# Mutating a minibinder against Nippocystatin

The target is Nippocystatin: MPSAFVLRIALASVVVTSTVSSMVGGFTPQDVSDPEYMTRAWKAAKGINDDASNEGPYHMIPVKILNAKTQVVAGVNHVFEVLFGESSCKKGDLSASELTATNCQLKEGGRKVIYEVHLWEKPWENFEQFNVKKVRTLAPGEQV

The starting binder is: QPSLEELEKQLIEVIKAAPKVLKNVKDPKAKKEIMDRFMAEIYMILFKMKKAKRKEAKKKQQQ

A model of the two together, with the target as the first chain:
Amino acid sequence: MPSAFVLRIALASVVVTSTVSSMVGGFTPQDVSDPEYMTRAWKAAKGINDDASNEGPYHMIPVKILNAKTQVVAGVNHVFEVLFGESSCKKGDLSASELTATNCQLKEGGRKVIYEVHLWEKPWENFEQFNVKKVRTLAPGEQV
Amino acid sequence: QPSLEELEKQLIEVIKAAPKVLKNVKDPKAKKEIMDRFMAEIYMILFKMKKAKRKEAKKKQQQ
Repeated sequence: MPSAFVLRIALASVVVTSTVSSMVGGFTPQDVSDPEYMTRAWKAAKGINDDASNEGPYHMIPVKILNAKTQVVAGVNHVFEVLFGESSCKKGDLSASELTATNCQLKEGGRKVIYEVHLWEKPWENFEQFNVKKVRTLAPGEQV
Repeated sequence: QPSLEELEKQLIEVIKAAPKVLKNVKDPKAKKEIMDRFMAEIYMILFKMKKAKRKEAKKKQQQ
């Protein structure tokens, strides 16, 4: 069932309860196997690869979601850590907006970097705001 | 791990609460922020319900 349709019907309803105060603005863990997090990671890759401070000649692409959590605010705030890996795709050959799992593959032996991704979204108005922070570069052979 | 029935009850409770809270809010900026909070709660409940329905459908296909 499309969530937008159900949301439109739900907004037409007029009823009140006292339960809103029990929803504290804390974080709730999320399932990293949810395919939407990898989709969000590919969106975050655009900002990572377009950032002037990200110097290498190859695009960084998402490899693995390490953890994820959400917070209900005025919208939904996602905080998730993503292992990014250096790809074989040169920045001059593909723009960051063209990157997909089908057209860009991980470089063997390339560097691996953990990024923390912050996504504030309001799906009901097609709003997304990404902010990314480099956490650390992995040592050669290090697994996460 | 709430059941689909528990999630449906939570959804109804949030939908019932929204207009009662909002009718007493006069500041347009505050009203928008509170509305966005209710929409986010509804969205997350619907997301959980979608996952629960997928698990039910998958279990029935294995039978």

Every structure and outcome here is a computed prediction, and none comes from a measurement.

## Variant 1

Q: How does the starting binder respond to K20Y, D36E, M39A and E41K together?

A: The modelled interaction gets much weaker, and the start remains the running best. Originally, binder D36 forms a salt bridge with target K122, binder M39 rests on target L7 and W124, and binder E41 lies against target V72, while binder K20 has no stable partner. The variant cannot be placed reliably, and no single mutation can be blamed.

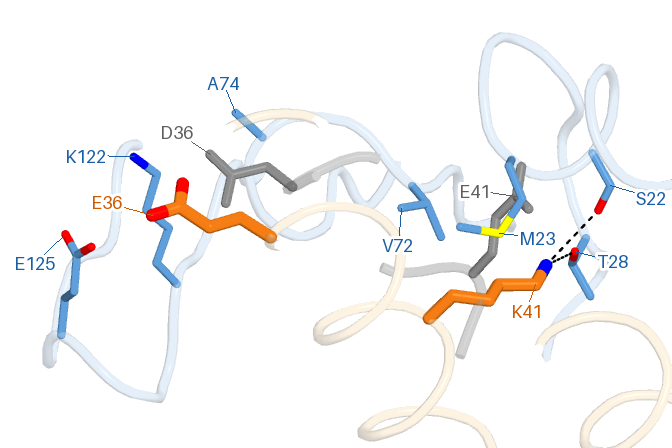
D36E and E41K, with old side chains in gray, new ones in orange, and target residues including V72, K122 and E125 in blue. The close-ups each come from a single predicted structure, whose polar contacts are dashed; the text goes by what most predictions agree on, which may be fewer bonds.

## Variant 2

Q: What does F47R do in the binder's second helix?

A: It is predicted to strengthen binding and is carried forward. The phenylalanine only grazes target Q30 and D34, whereas arginine forms a salt bridge with D34, despite the positive target R40 nearby. A cation probably suits this acidic spot better than an aromatic ring. The binder also shifts, bringing its F38 against target V14 and V15.

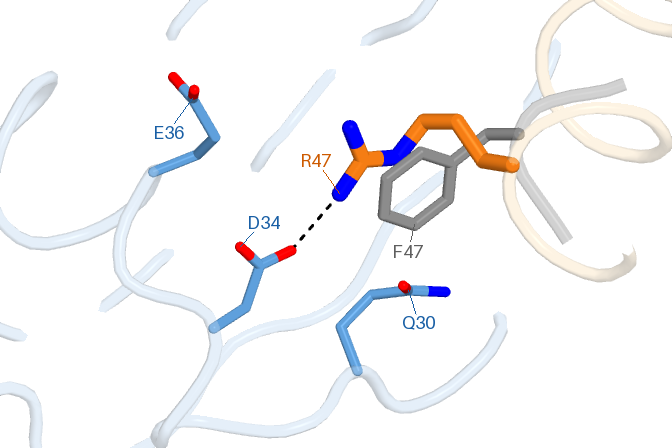
F47R beside target Q30, D34 and E36.

## Variant 3

Q: How does R37T, in the same helix, compare with the running best?

A: It scores above it and is kept. The arginine lies against target V72 and V73, hydrogen bonding to the V72 backbone. In a shifted pose, threonine bonds to the V73 backbone and nestles among target F5, I9, V24 and V73. These nonpolar surroundings plausibly prefer a compact, uncharged residue. Binder E13 also gains contacts with target P2 and S3.

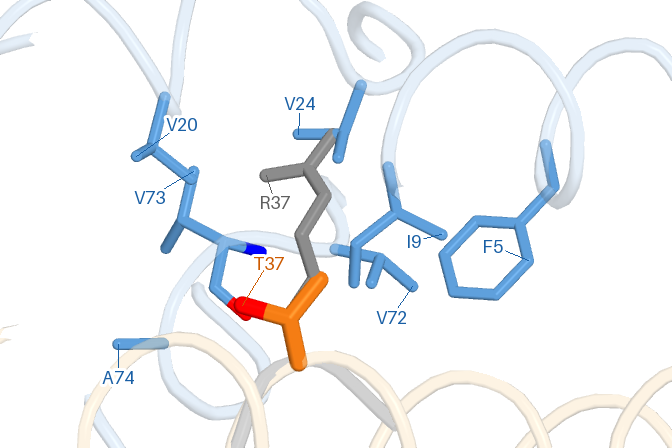
R37T among target residues including F5, I9, V24 and V73.

## Variant 4

Q: What happens with V25S, K32R, D36L and R47K combined?

A: The calculation strongly disfavors the set, which is dropped. Binder V25, in a loop, only brushes target S13, but the other positions hold salt bridges: binder K32 to target E125, binder D36 to target K122, and binder R47 to target D34 and E36. Only D36L removes a charge, making it a suspect, though the variant has no dependable pose to inspect.

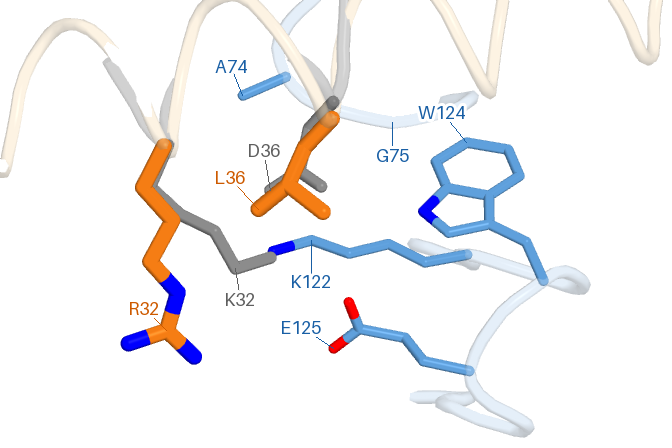
D36L and K32R near target K122, W124 and E125.

## Variant 5

Q: What is the effect of E13Q in the binder's first helix?

A: It is predicted to be very harmful and is rejected. The glutamate touches target P2, S3 and V6 and hydrogen bonds to the S3 backbone. Glutamine keeps no lasting contact, and the binder moves, its V14, A17 and V21 losing target F5, V6 and A10. The glutamate may help hold this particular pose.

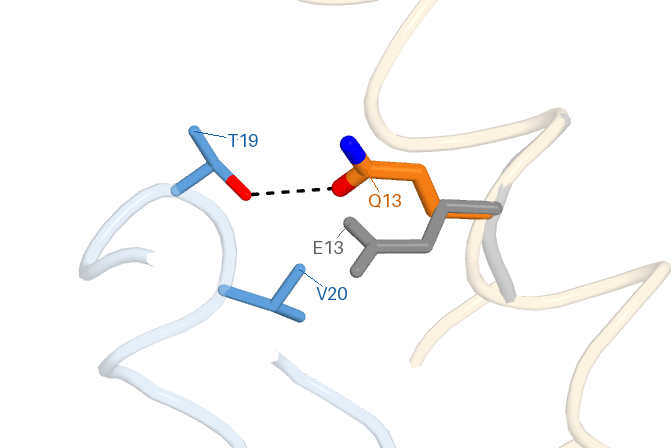
E13Q with target T19 and V20.

## Variant 6

Q: How does D36Q fare on its own?

A: It scores far below the running best and is discarded. The aspartate, in the binder's second helix, sits against target A74, pairs with K122 and hydrogen bonds to W124. With glutamine, no convincing complex emerges. A short, negative side chain therefore seems important, although this mutation cannot separate length from charge.

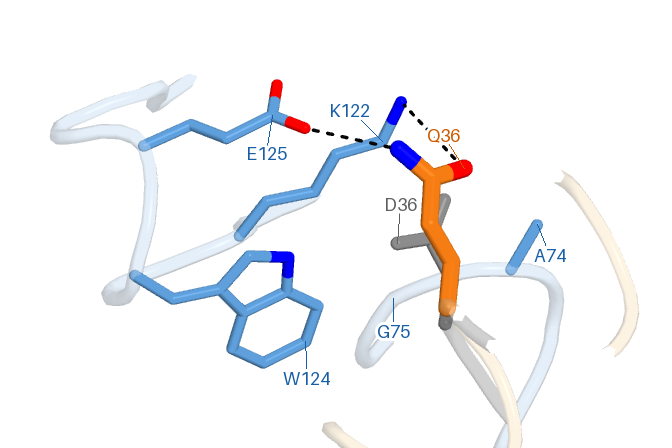
D36Q with target A74, G75, K122, W124 and E125.

## Variant 7

Q: What follows from K32S, one helical turn away?

A: Predicted binding weakens sharply, so lysine stays. It forms a salt bridge with target E125, despite lying near target K122. Serine makes no persistent contact, the pose changes, and binder E13 loses target P2 and S3. Binder K32 and D36 probably align the helix by complementing the target's E125 and K122.

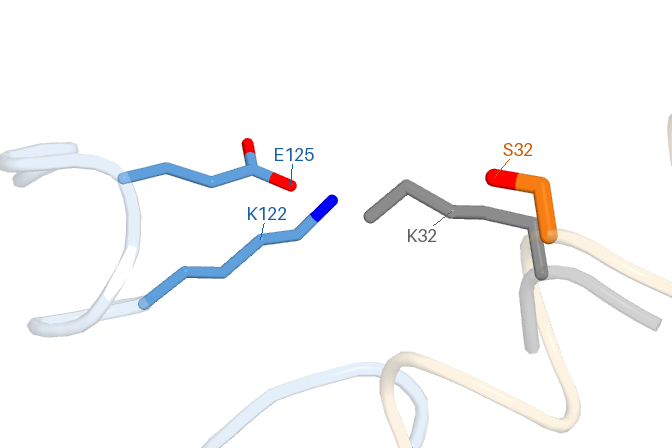
K32S beside target K122 and E125.

## Variant 8

Q: Does N24K, in the binder's first helix, change the prediction?

A: The variant scores about level with the running best and is not kept. Neither side chain engages the target consistently in this pose. A backbone hydrogen bond appears between binder D36 and target G75, without evident benefit.

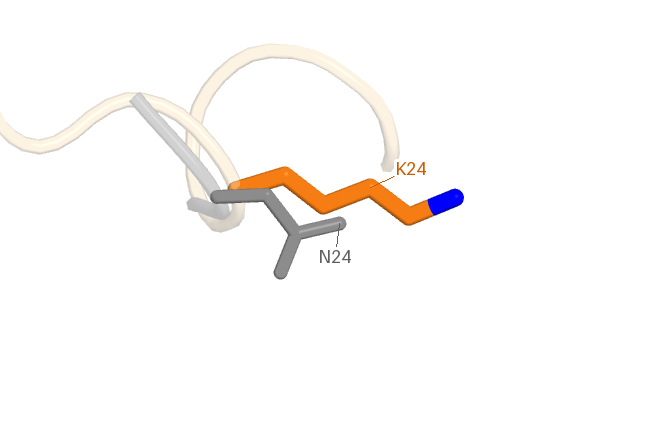
N24K, with no target residue near enough to draw.

## Variant 9

Q: What does P28K do early in the binder's second helix?

A: It is predicted to be harmless, and the running best stands. Neither proline nor lysine holds a contact with the target, which may explain why such different residues are interchangeable here.

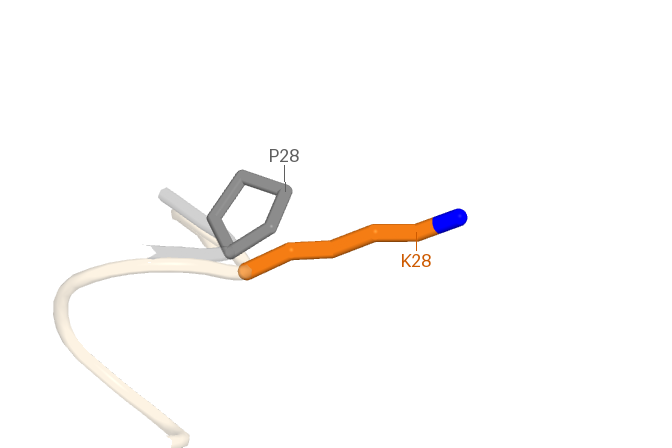
P28K, with no target residue within drawing range.

## Variant 10

Q: How do E13K, D36E, F38M and M44F perform together?

A: They are predicted to weaken binding greatly and are set aside. E13K reverses a charge beside target P2 and S3, and D36E lengthens the partner of target K122. F38M removes a ring from target F5 and I9, while M44F adds one at target V76. The resulting pose is uncertain. Both sets containing D36E fare badly, but neither isolates it.

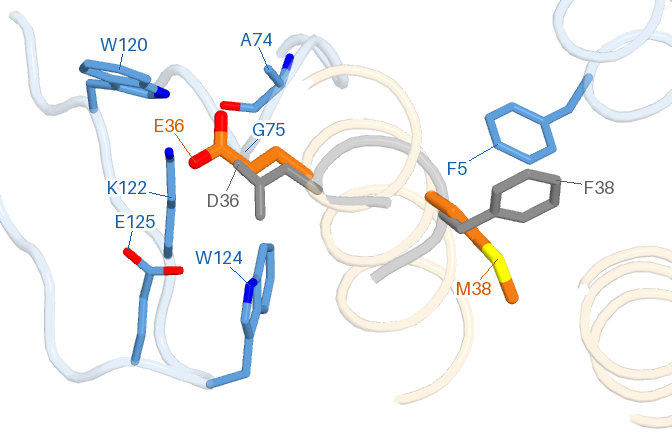
D36E and F38M with target residues including F5, K122 and W124.

## Variant 11

Q: What comes of combining A17S, E41D, R47L and K51E?

A: The modelled interaction becomes far weaker, and none is retained. Beforehand, binder A17 and E41 touch target V6 and F5 respectively, and binder R47 and K51 both form salt bridges with target D34. Removing one positive charge and reversing the other could explain the loss, but the variant offers no trustworthy structure to confirm this.

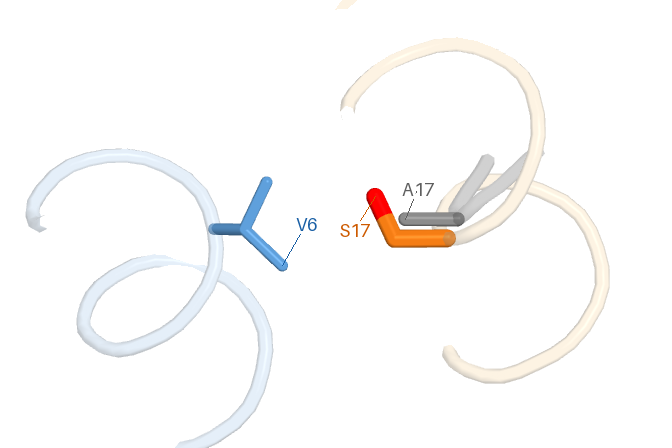
A17S beside target V6.

## Variant 12

Q: Where do K20E, V21T, N24K and E41M leave the design?

A: The set is predicted to be helpful and gives the new running best. Binder position 41 trades a glutamate against target F5 for a methionine against V20, M23 and V24, plausibly a better hydrophobic match. Binder position 21 moves from target A10 to V14 and V16, binder K24 now reaches target V14, and binder position 20 still lacks a regular partner.

The pose also shifts, with binder F38 meeting target L11, binder I45 meeting target M23, and binder E13 leaving target P2 and S3. N24K alone makes little difference in variant 8, and no single mutation can take the credit here.

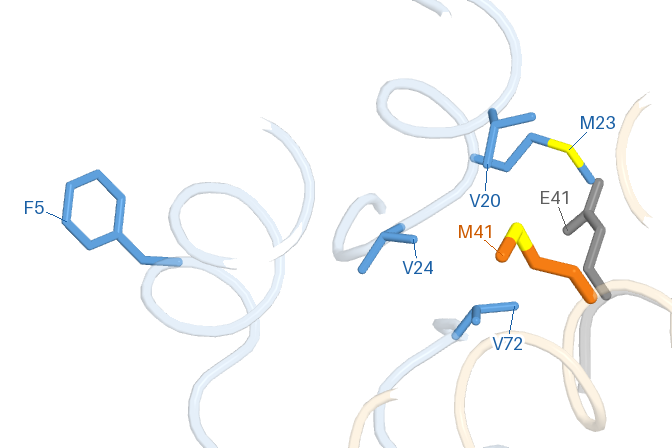
E41M with target F5, V20, M23, V24 and V72.

## Variant 13

Q: What does E13Q do on this running best?

A: This time it is predicted to be harmless, though it is not adopted. The glutamate now hydrogen bonds to target T17 and leans on T19 and V20. Glutamine only skims the latter two, while binder V14 picks up target M23. The contrast with variant 5 suggests that a residue's importance depends on the pose and the other contacts supporting it.

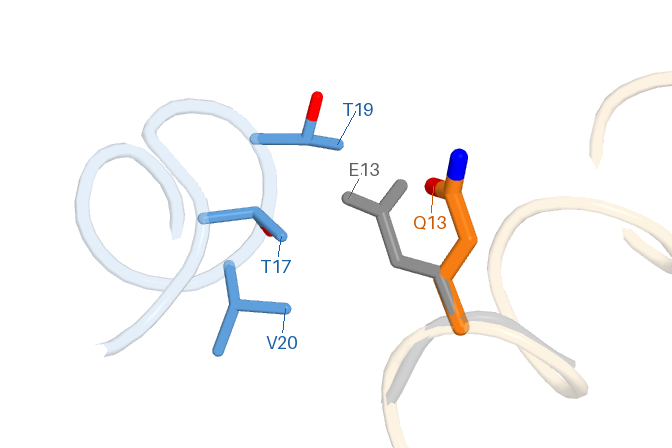
E13Q near target T17, T19 and V20.

## Variant 14

Q: How does the binder's second helix take A40V?

A: The mutation is heavily disfavored by the calculation, so alanine remains. Its methyl group fits against target V72, G75 and W124, whereas the valine variant finds no well-defined placement. There is probably too little room for a branched side chain, even a hydrophobic one.

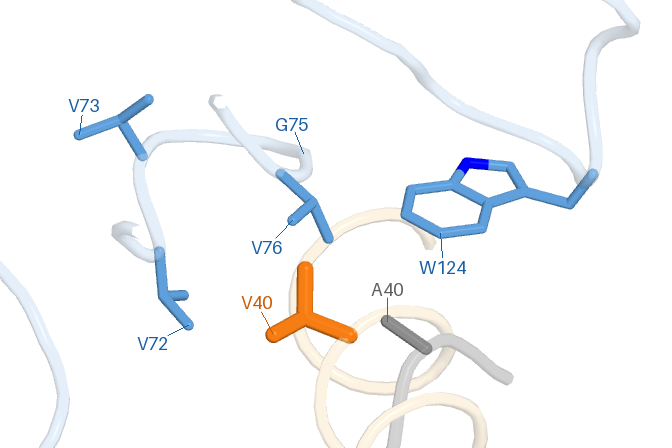
A40V among target V72, V73, G75, V76 and W124.

## Variant 15

Q: What is the result of I45T, further along that helix?

A: Predicted binding is about unchanged, and isoleucine is retained. It rests on target M23, which the smaller, more polar threonine scarcely reaches. Binder Q10 and V14 gain contact with that same methionine, perhaps compensating.

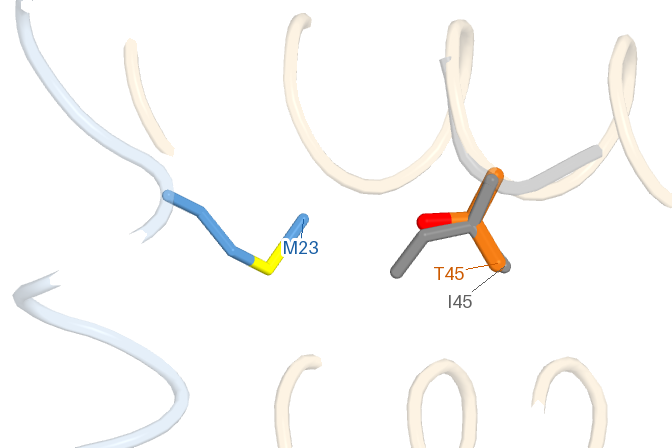
I45T beside target M23.

## Variant 16

Q: Does K9V, in the binder's first helix, make a difference?

A: The calculation shows no real preference, so lysine stays. Neither residue has a lasting partner on the target. Binder A40 loses its contact with target V72 at no apparent cost.

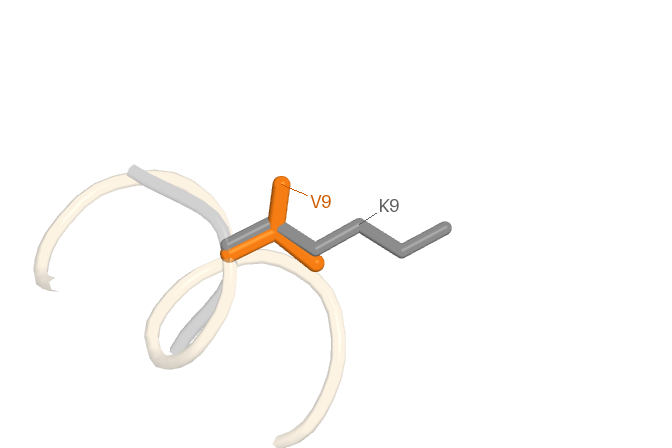
K9V, with no target residue close enough to show.

## Variant 17

Q: How does S3T, in the binder's opening loop, compare?

A: It scores much like the running best and is not carried forward. Neither serine nor threonine settles against the target, so the extra methyl group presumably has little to act on.

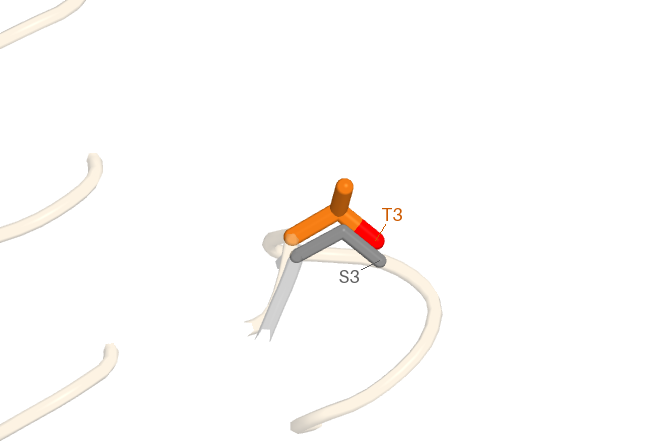
S3T, with no target residue near enough to appear.

## The resulting design

The overall best is variant 12: QPSLEELEKQLIEVIKAAPETLKKVKDPKAKKEIMDTFMAMIYMILRKMKKAKRKEAKKKQQQ

It carries K20E, V21T, N24K, R37T, E41M and F47R, scores far above the start, and has a confidently predicted interface.

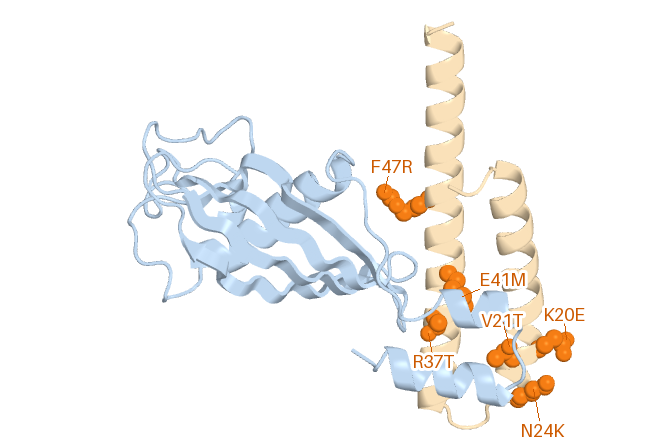
The final complex, with the target pale blue, the binder pale orange, and side chains that differ from the start as orange spheres.

## What this target wants from a binder

The predictions favor an interface carried mainly by the binder's second helix, with charges matched to the target. Binder K32 and D36 pair with target E125 and K122, and binder R47 and K51 pair with target D34.

Between these charges, the calculation prefers a close, mostly nonpolar fit. That means a small alanine at binder position 40, facing target G75 and W124, and a compact threonine at 37, facing target V24. In the favored design, binder M41 covers target V20, M23 and V24, while binder M39, Y43 and M44 cover the patch around target V76 and W124, though none is tested alone. Binder T21 and K24 add first-helix contacts around target V14.

The predictions argue against replacing binder K32 or D36 with neutral residues, enlarging A40, or, less certainly, stripping the positive charges from 47 and 51. The mutations tried at binder positions 3, 9, 28 and 45 are tolerated, while tolerance at 13 appears to depend on the pose.